Biochemist: The target is an acyltransferase from Bacillota: MTVEPEGKVIIGKNCFFNHHCSLTSLKNIYIGDDCIFGENVKIYDHNHNIDKKSIIFRKQGYNIASVIIGNNCWIGSNVTILPGVCIGNNVVIGAGSIITKNISDNTMLIQKKINFQKLI

The starting minibinder is: QRELLVSLRAVSGAAFGLTVRLREDFDPDDPNRLVVRIDSPSRVPMGSDSVERVRVGDYVVRVEFTEDALIIELRRLRQ

Computed backbone of the complex, before any changes:
């Protein structure tokens, strides 16, 4: 009998989540200790592939990569954390941010929104 | 399609909602995924050593409360 993991979420001690947060996993989402999450935070360790032309998005499969959040982080409301992101310790993320890249320890990140479009 | 909702009860009375979207058969293009939904302000519970397992069809959701972490795992059983 073979057991195949479909998703795993690990949350450390003393974490607090405000209203309407969602952690959606096909691999691993790891959150350390003493983290505070604002309202409506979304964390995904997967998204659909869009590289294959001529097939519908649902049939293109997934890019899957674990998400790791360290200790003592403050994640603002309406933040989205995308697959493969590693966030270090003692990080503050401003509300409304979309996190696509790693963030080093002891960092405060505030984003301005920039729109990009790509023909696929 | 059925969703498995597992409410997590914290020591302070807060609850997590856990939703798993299940299919009657496995679909490699849209596999079932573990969704941990927190609908109201919640502090993750601490200092509780317990494990709950819920089997739905070919899947098991394991929820473990430890001194150090809350662990939620979705596994598909084969054969």
């Amino acid at each position: 009998m073979t057991v195949e993991p479909e998703g795993k979420v690990i949350i450390g001690k003393n974490c607090f989540f405000n209203h309407h947060c969602s952690l959606t996993s096909l691999k691993n989402i790891y959150i350390g200790d003493d983290c505070i999450f604002g309202e409506n935070v979304k964390i995904y360790d997967h998204n659909h592939n869009i590289d294959k032309k001529s097939i519908i998005f649902r049939k293109q499969g997934y890019n899957i990569a674990s998400v790791i959040i360290g200790n003592n982080c403050w994640i603002g409301s309406n933040v989205t954390i995308l697959p493969g992101v590693c966030i270090g310790n003692n990080v503050v993320i401003g509300a409304g941010s979309i996190i696509t890249k790693n963030i080093s320890d002891n960092t405060m990140l505030i984003q301005k929104k920039i729109n990009f479009q790509k023909l696929i | 399609q059925r969703e498995l909702l597992v409410s997590l009860r914290a020591v302070s009375g807060a609850a997590f909602g856990l939703t798993v979207r299940l299919r009657e058969d496995f679909d490699p293009d849209d596999p079932n995924r573990l969704v941990v939904r927190i609908d109201s302000p919640s502090r993750v519970p601490m200092g509780s050593d317990s494990v709950e397992r819920v089997r739905v069809g070919d899947y098991v959701v394991r929820v473990e409360f430890t001194e150090d972490a809350l662990i939620i795992e979705l596994r598909r059983l084969r054969q």

Structural biologist: All structures and binding effects here are predictions, so experiments might show something different.

Biochemist: The first mutant changes binder Asp29 to Phe and Ile38 to Val. Does it hold the target more tightly?

Structural biologist: Seemingly not; its predicted grip loosens. Asp29, in a loop, forms a salt bridge with target Lys59. Ile38, on strand 3, packs against target Phe17 and Cys21 and makes backbone hydrogen bonds with target His20 and Cys21. The mutant docks differently, and neither replacement keeps a stable contact. Either the lost charge or the shorter side chain could be responsible. The starting design remains our template.

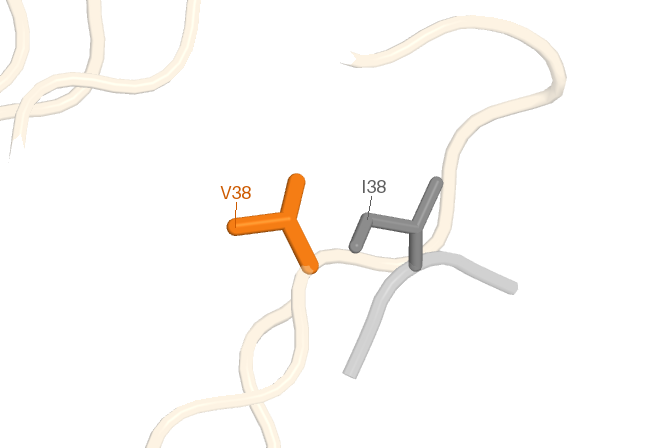
Ile38 to Val, with the old binder overlaid on the new pose, the old side chain gray and the new orange; target residues, blue in close-ups, are too distant to appear here. Throughout, dashed lines are the polar contacts of just the one model drawn; the text follows the consensus of the predictions, so the two can differ.

Biochemist: Quick check on Leu34 to Ser, Pro41 to Tyr and Glu67 to Gln: gain, loss, or wash?

Structural biologist: A large predicted loss, with no reliable docking. In the template, Leu34 lies against target Gly7 and Lys8, Pro41 against target Phe16, Asn18 and His19, and Glu67 only grazes target Lys13. Serine gives up hydrophobic bulk and tyrosine removes a loop's proline constraint, both plausible costs.

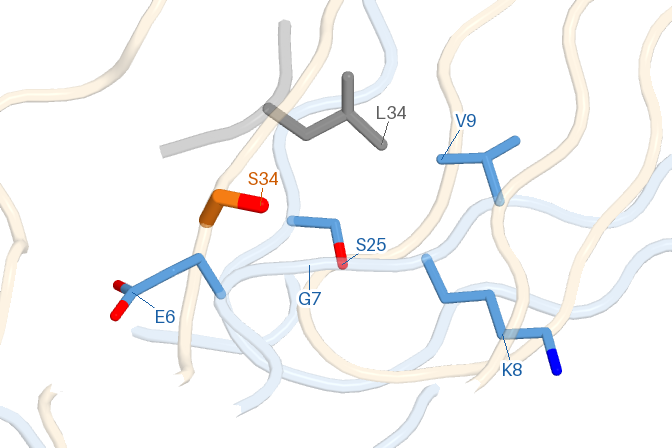
Leu34 to Ser, overlaid on the template's pose, with target Gly7, Lys8, Val9 and Ser25.

Biochemist: What do Leu70 to Arg and Ile71 to Met do to the strength of the complex?

Structural biologist: They weaken it greatly in the prediction, leaving no convincing bound arrangement. On the template's strand 6, Leu70 pairs its backbone with target Ile11, while Ile71 rests against target Ile10. A charge and a more flexible neighbour may suit that hydrophobic stretch poorly.

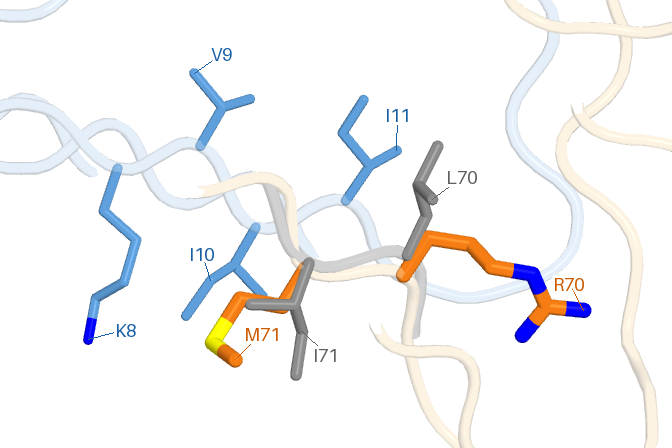
Leu70 to Arg and Ile71 to Met, with target Lys8, Val9, Ile10 and Ile11.

Biochemist: Claim: Asp29 to Leu, Val35 to Pro and Arg37 to Val make a better binder than the template. Agree or disagree?

Structural biologist: Disagree; it is predicted to bind far worse, and its placement is uncertain. Leucine cannot keep the salt bridge to target Lys59. The template's Val35 contacts target Thr24, and Arg37 just brushes target Cys21. I suspect the proline, which lacks a backbone amide hydrogen and could distort strand 3, but its effect isn't isolated.

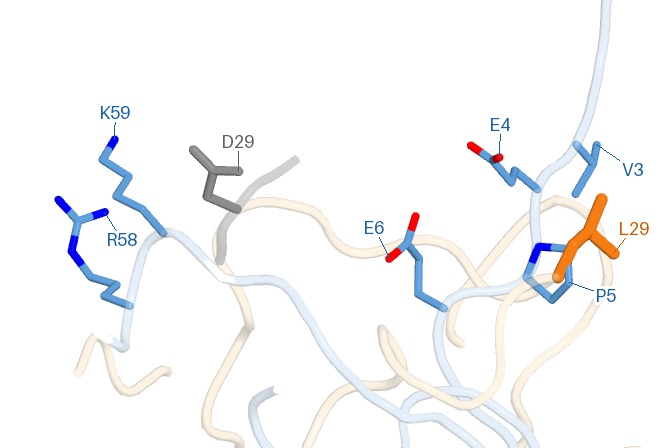
Asp29 to Leu, overlaid on the template's pose, with target Val3 through Glu6, Arg58 and Lys59.

Biochemist: Any binding benefit from Asp29 to Ser, Asn32 to Pro and Ser42 to Ala?

Structural biologist: No predicted benefit, no harm. Ala42 keeps serine's backbone hydrogen bond with target Phe17, and position 32 stays peripheral. The salt bridges to target Arg58 and Lys59 disappear, while binder Asp25 replaces Asp30 in bonding to target Tyr62. Those bridges seem dispensable here. The template stays.

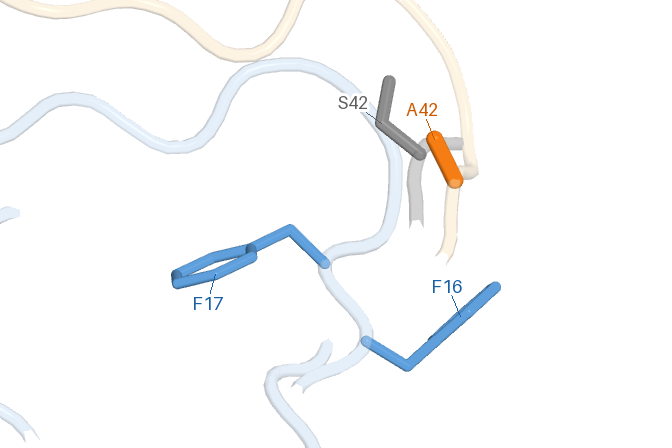
Ser42 to Ala, with target Phe16 and Phe17.

Biochemist: Does the mutant with Phe26 to Pro and Ile38 to Phe hold on more tightly?

Structural biologist: Seemingly yes; predicted binding improves. Phe38 keeps isoleucine's backbone bonds and its packing with target Phe17 and Cys21, and also reaches target Leu23. The larger ring probably fills this hydrophobic patch better. Position 26 has no lasting target contact before or after, though proline might help by shaping its loop. Both changes enter the template.

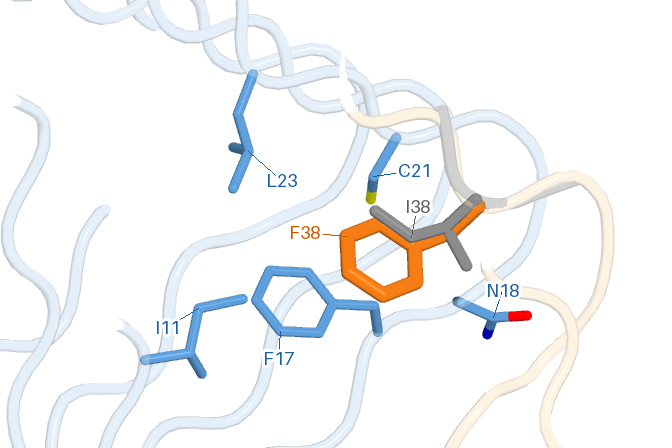
Ile38 to Phe, with target Ile11, Phe17, Cys21 and Leu23.

Biochemist: Arg37 to Asp with Val44 to Ile: gain, loss, or wash?

Structural biologist: A predicted wash. Asp37 hydrogen-bonds to target Ser22, which arginine only skims. Ile44 retains valine's backbone bond to target Cys15 and contact with target Phe17, and adds packing against that cysteine. Meanwhile binder Arg43 leaves target Phe16, perhaps offsetting the additions. Neither change is kept.

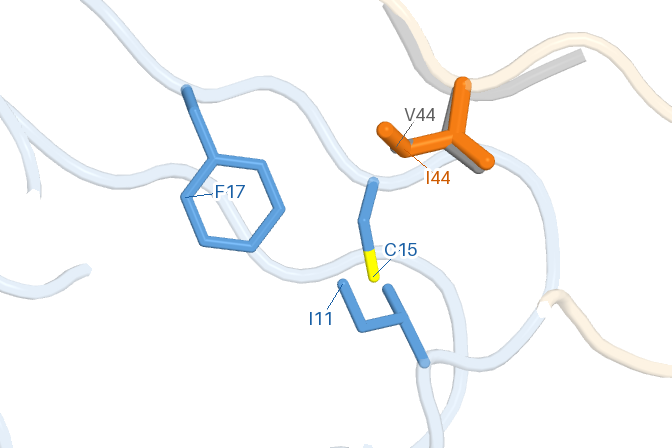
Val44 to Ile, with target Ile11, Cys15 and Phe17.

Biochemist: What do Ser12 to Asp and Met46 to Asn do to the strength of the complex?

Structural biologist: They sharply weaken the modelled complex. Met46 leans on target Lys13, whereas Asn46 finds no regular partner and the binder sits differently. Position 12 has no stable target contact in either form, so any effect of its new charge may be indirect. The contacts cannot tell us which change matters more.

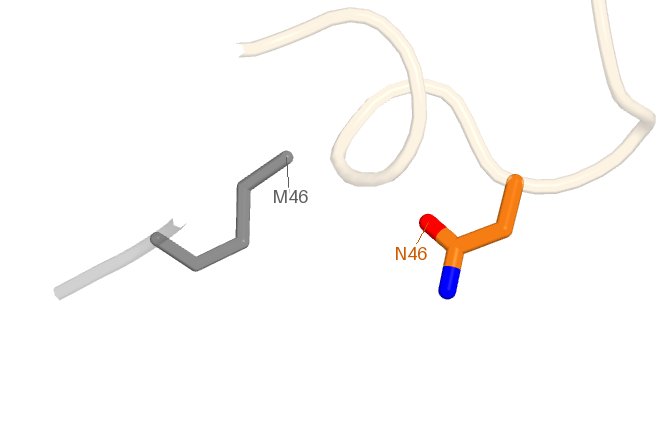
Met46 to Asn, with the old binder overlaid on the new pose and no target residue near enough to draw.

Biochemist: Claim: Val36 to Tyr with Arg78 to Tyr beats the template. Agree or disagree?

Structural biologist: Disagree; predicted binding is worse. Val36 sits against target Val9 and pairs its backbone with target Leu23. Tyr36 instead meets target Asn14 and Phe16, as the binder shifts and loses its salt bridges to target Arg58 and Lys59. Tyrosine may be too bulky for valine's place. Position 78 makes only glancing contact either way.

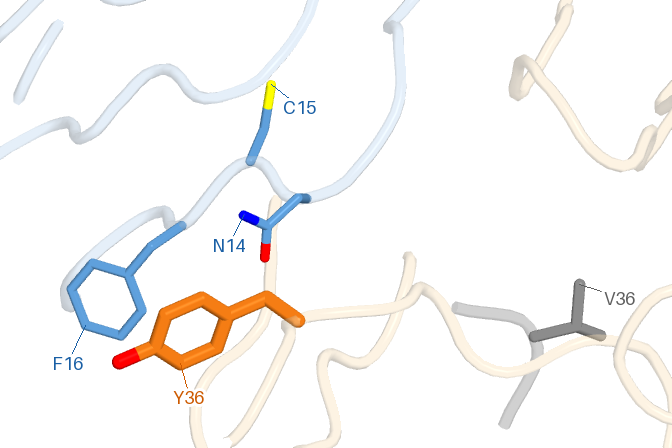
Val36 to Tyr, with the old binder overlaid on the new pose, beside target Asn14, Cys15 and Phe16.

Biochemist: Any benefit from Arg37 to Asn, Phe38 to Ile and Arg75 to Phe?

Structural biologist: None; the combination is a predicted liability. Asn37 gains a hydrogen bond to target Ser22, and Phe75 trades arginine's bond to the target Val3 backbone for broader packing. But Ile38 no longer reaches target Leu23. That reversal is my leading suspect, given the earlier improvement with Phe38.

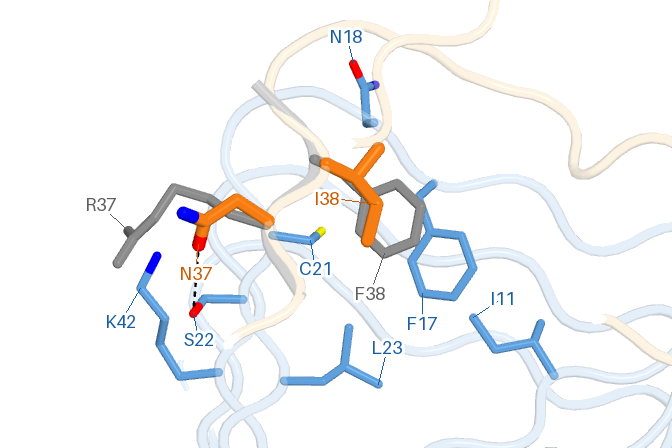
Phe38 to Ile and Arg37 to Asn, with target Phe17, Cys21, Ser22 and Leu23.

Biochemist: Do Pro41 to Lys, Leu70 to Ile and Arg78 to Lys give a tighter hold?

Structural biologist: Seemingly not; the computed grip is far looser. Lys41 loses proline's packing with target Phe16 and His19. Ile70 keeps the backbone bond to target Ile11 but not leucine's packing there, and Lys78 drops a faint contact with target Val3. The binder also shifts. A flexible, charged lysine is probably a poor substitute for proline against aromatic rings, though Ile70 may contribute.

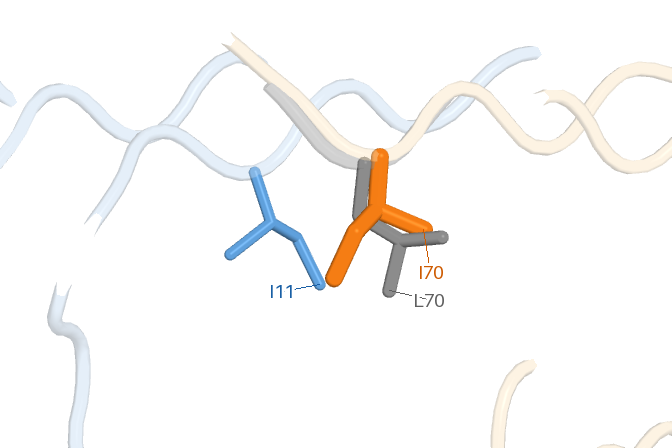
Leu70 to Ile, with target Ile11.

Biochemist: Quick check on Asn32 to Lys, Asp68 to Gly and Leu70 to Ile: gain, loss, or wash?

Structural biologist: A predicted loss. Gly68 gives up aspartate's salt bridge with target Lys13, and Ile70 again loses packing against target Ile11. Position 32 remains marginal, although nearby binder Asp29 and Asp30 lose contacts. The repeated pattern at 70 suggests that leucine's shape fits better than isoleucine's, without proving it causes the decline.

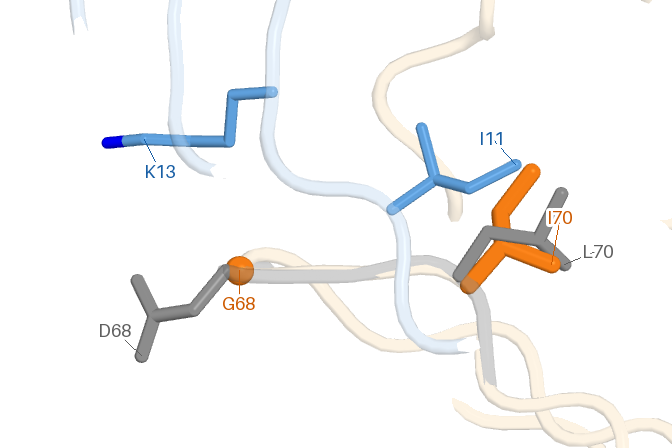
Asp68 to Gly and Leu70 to Ile, with target Ile11 and Lys13.

Biochemist: What do Asn32 to Pro, Ser42 to Ala and Val44 to Ile do to binding strength?

Structural biologist: Nothing notable is predicted. Pro32 stays at the fringe, the backbone bonds from 42 and 44 to target Phe17 and Cys15 persist, and Ile44 adds packing on that cysteine. Elsewhere, the bridge to target Lys59 and a hydrogen bond to target His46 go. Modest swaps seem tolerable here, perhaps because the backbone does the pairing. The template is unchanged.

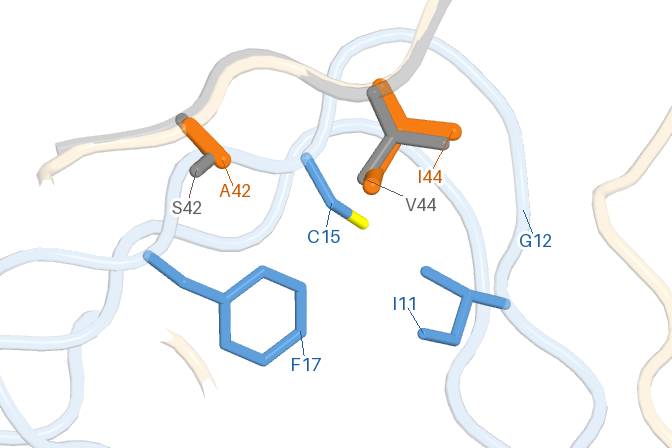
Val44 to Ile and Ser42 to Ala, with target Ile11, Gly12, Cys15 and Phe17.

Biochemist: Claim: Leu34 to Ile, Leu74 to Phe and Leu77 to Phe improve on the template. Agree or disagree?

Structural biologist: Disagree; expected binding is far worse, and no dependable pose emerges. The template's Leu34 pairs with the backbone of target Ser25 and packs along target Gly7 to Val9. Leu74 pairs with target Glu6 and Gly7, while Leu77 has no consistent contact. Altered branching or extra bulk might disturb both binding strands, despite preserving their hydrophobicity.

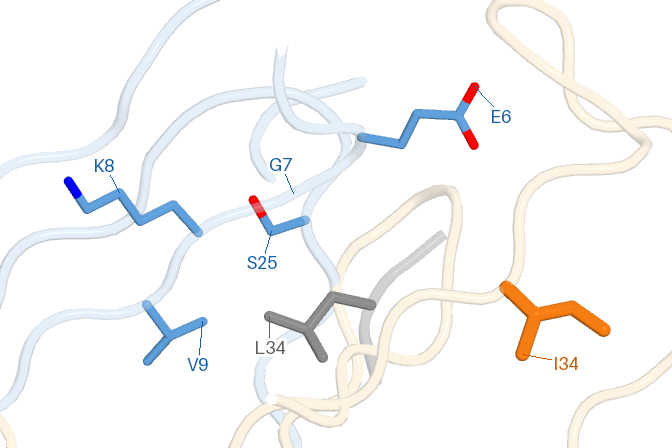
Leu34 to Ile, overlaid on the template's pose, with target Gly7, Lys8, Val9 and Ser25.

Biochemist: Any binding benefit from Met46 to Asn, Ile72 to Val and Arg75 to Phe?

Structural biologist: Yes, a predicted benefit. Arg75 bonds to the backbone of target Val3 and touches target Pro5; Phe75 lies across target Val3, Glu4 and Pro5, whose nonpolar parts may suit a ring. Val72 preserves the backbone bond with target Val9, and binder Phe38 now reaches target Ile11. Asn46 only grazes target Lys13, where methionine packs. Both Asn46 and Phe75 also appear in poorer mutants, so context seems important and no single change earns the credit. All three enter the template.

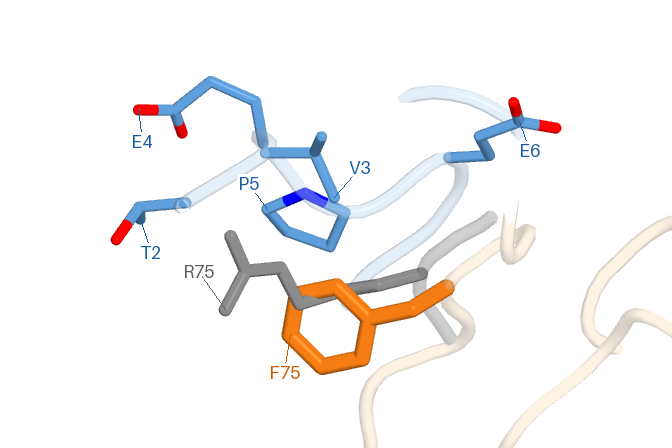
Arg75 to Phe, with target Val3, Glu4 and Pro5.

Biochemist: Does the mutant with Val44 to Ile and Asp68 to Glu hold on more tightly?

Structural biologist: Seemingly not; its predicted grip loosens. Glu68 forms a salt bridge with target Lys13, which Asp68 only brushes in this template, and Ile44 adds packing with target Cys15. Binder Arg33 gains a hydrogen bond to target Tyr62 but loses packing with target His46. These contacts don't explain the decline. Since Ile44 appears in two neutral mutants, Glu68 is the likelier cause.

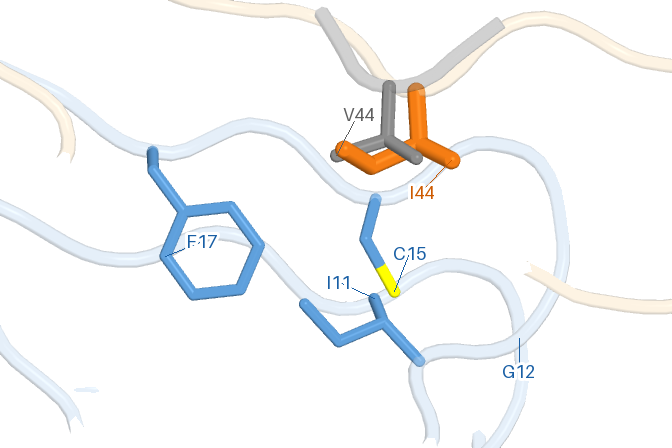
Val44 to Ile, with target Ile11, Gly12, Cys15 and Phe17.

Biochemist: Which design comes out best overall?

Structural biologist: The one carrying Phe26 to Pro, Ile38 to Phe, Met46 to Asn, Ile72 to Val and Arg75 to Phe. It is predicted to bind far better than the start, with a confidently modelled interface.

Its sequence is: QRELLVSLRAVSGAAFGLTVRLREDPDPDDPNRLVVRFDSPSRVPNGSDSVERVRVGDYVVRVEFTEDALIVELFRLRQ

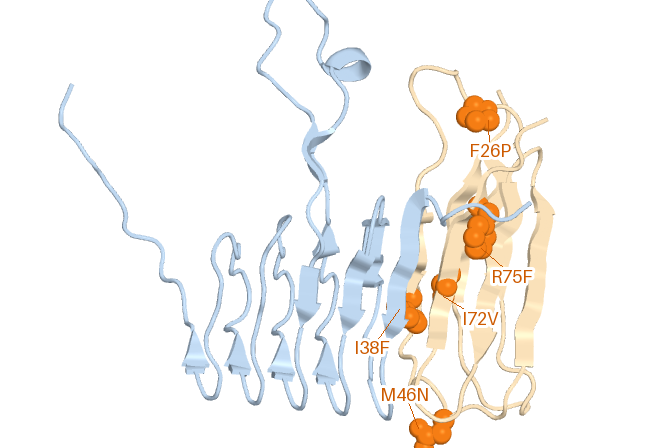
The whole final complex, with the target pale blue, the binder pale orange and side chains that differ from the start as orange spheres.

Biochemist: So what does this target want from a binder?

Structural biologist: The predictions favor backbone pairing supported by well-fitted hydrophobic side chains. Binder positions 34, 36 and 38 pair with the target strand from His20 to Ser25; positions 70, 72 and 74 pair along target Glu6 to Ile11; and loop positions 42 and 44 bond to target Phe17 and Cys15.

The favored design puts an aromatic ring at 38 against target Ile11, Phe17 and Cys21, and another at 75 over target Val3 to Pro5. It has compact valines at 36 and 72, leucines at 34, 70 and 74, and Pro41 against target Phe16 and His19. Binder Asp27 and Asp29 complement target Arg58 and Lys59, although those bridges look less essential.

Because the changes come in groups, the cautions are inferences: avoid proline within strand 3, bulk at 36, smaller residues at 38, charge at 70, and replacing Pro41, Asp68 or the interface leucines. Above all, the predictions favor preserving the paired strands and their packing over adding another hydrogen bond or salt bridge.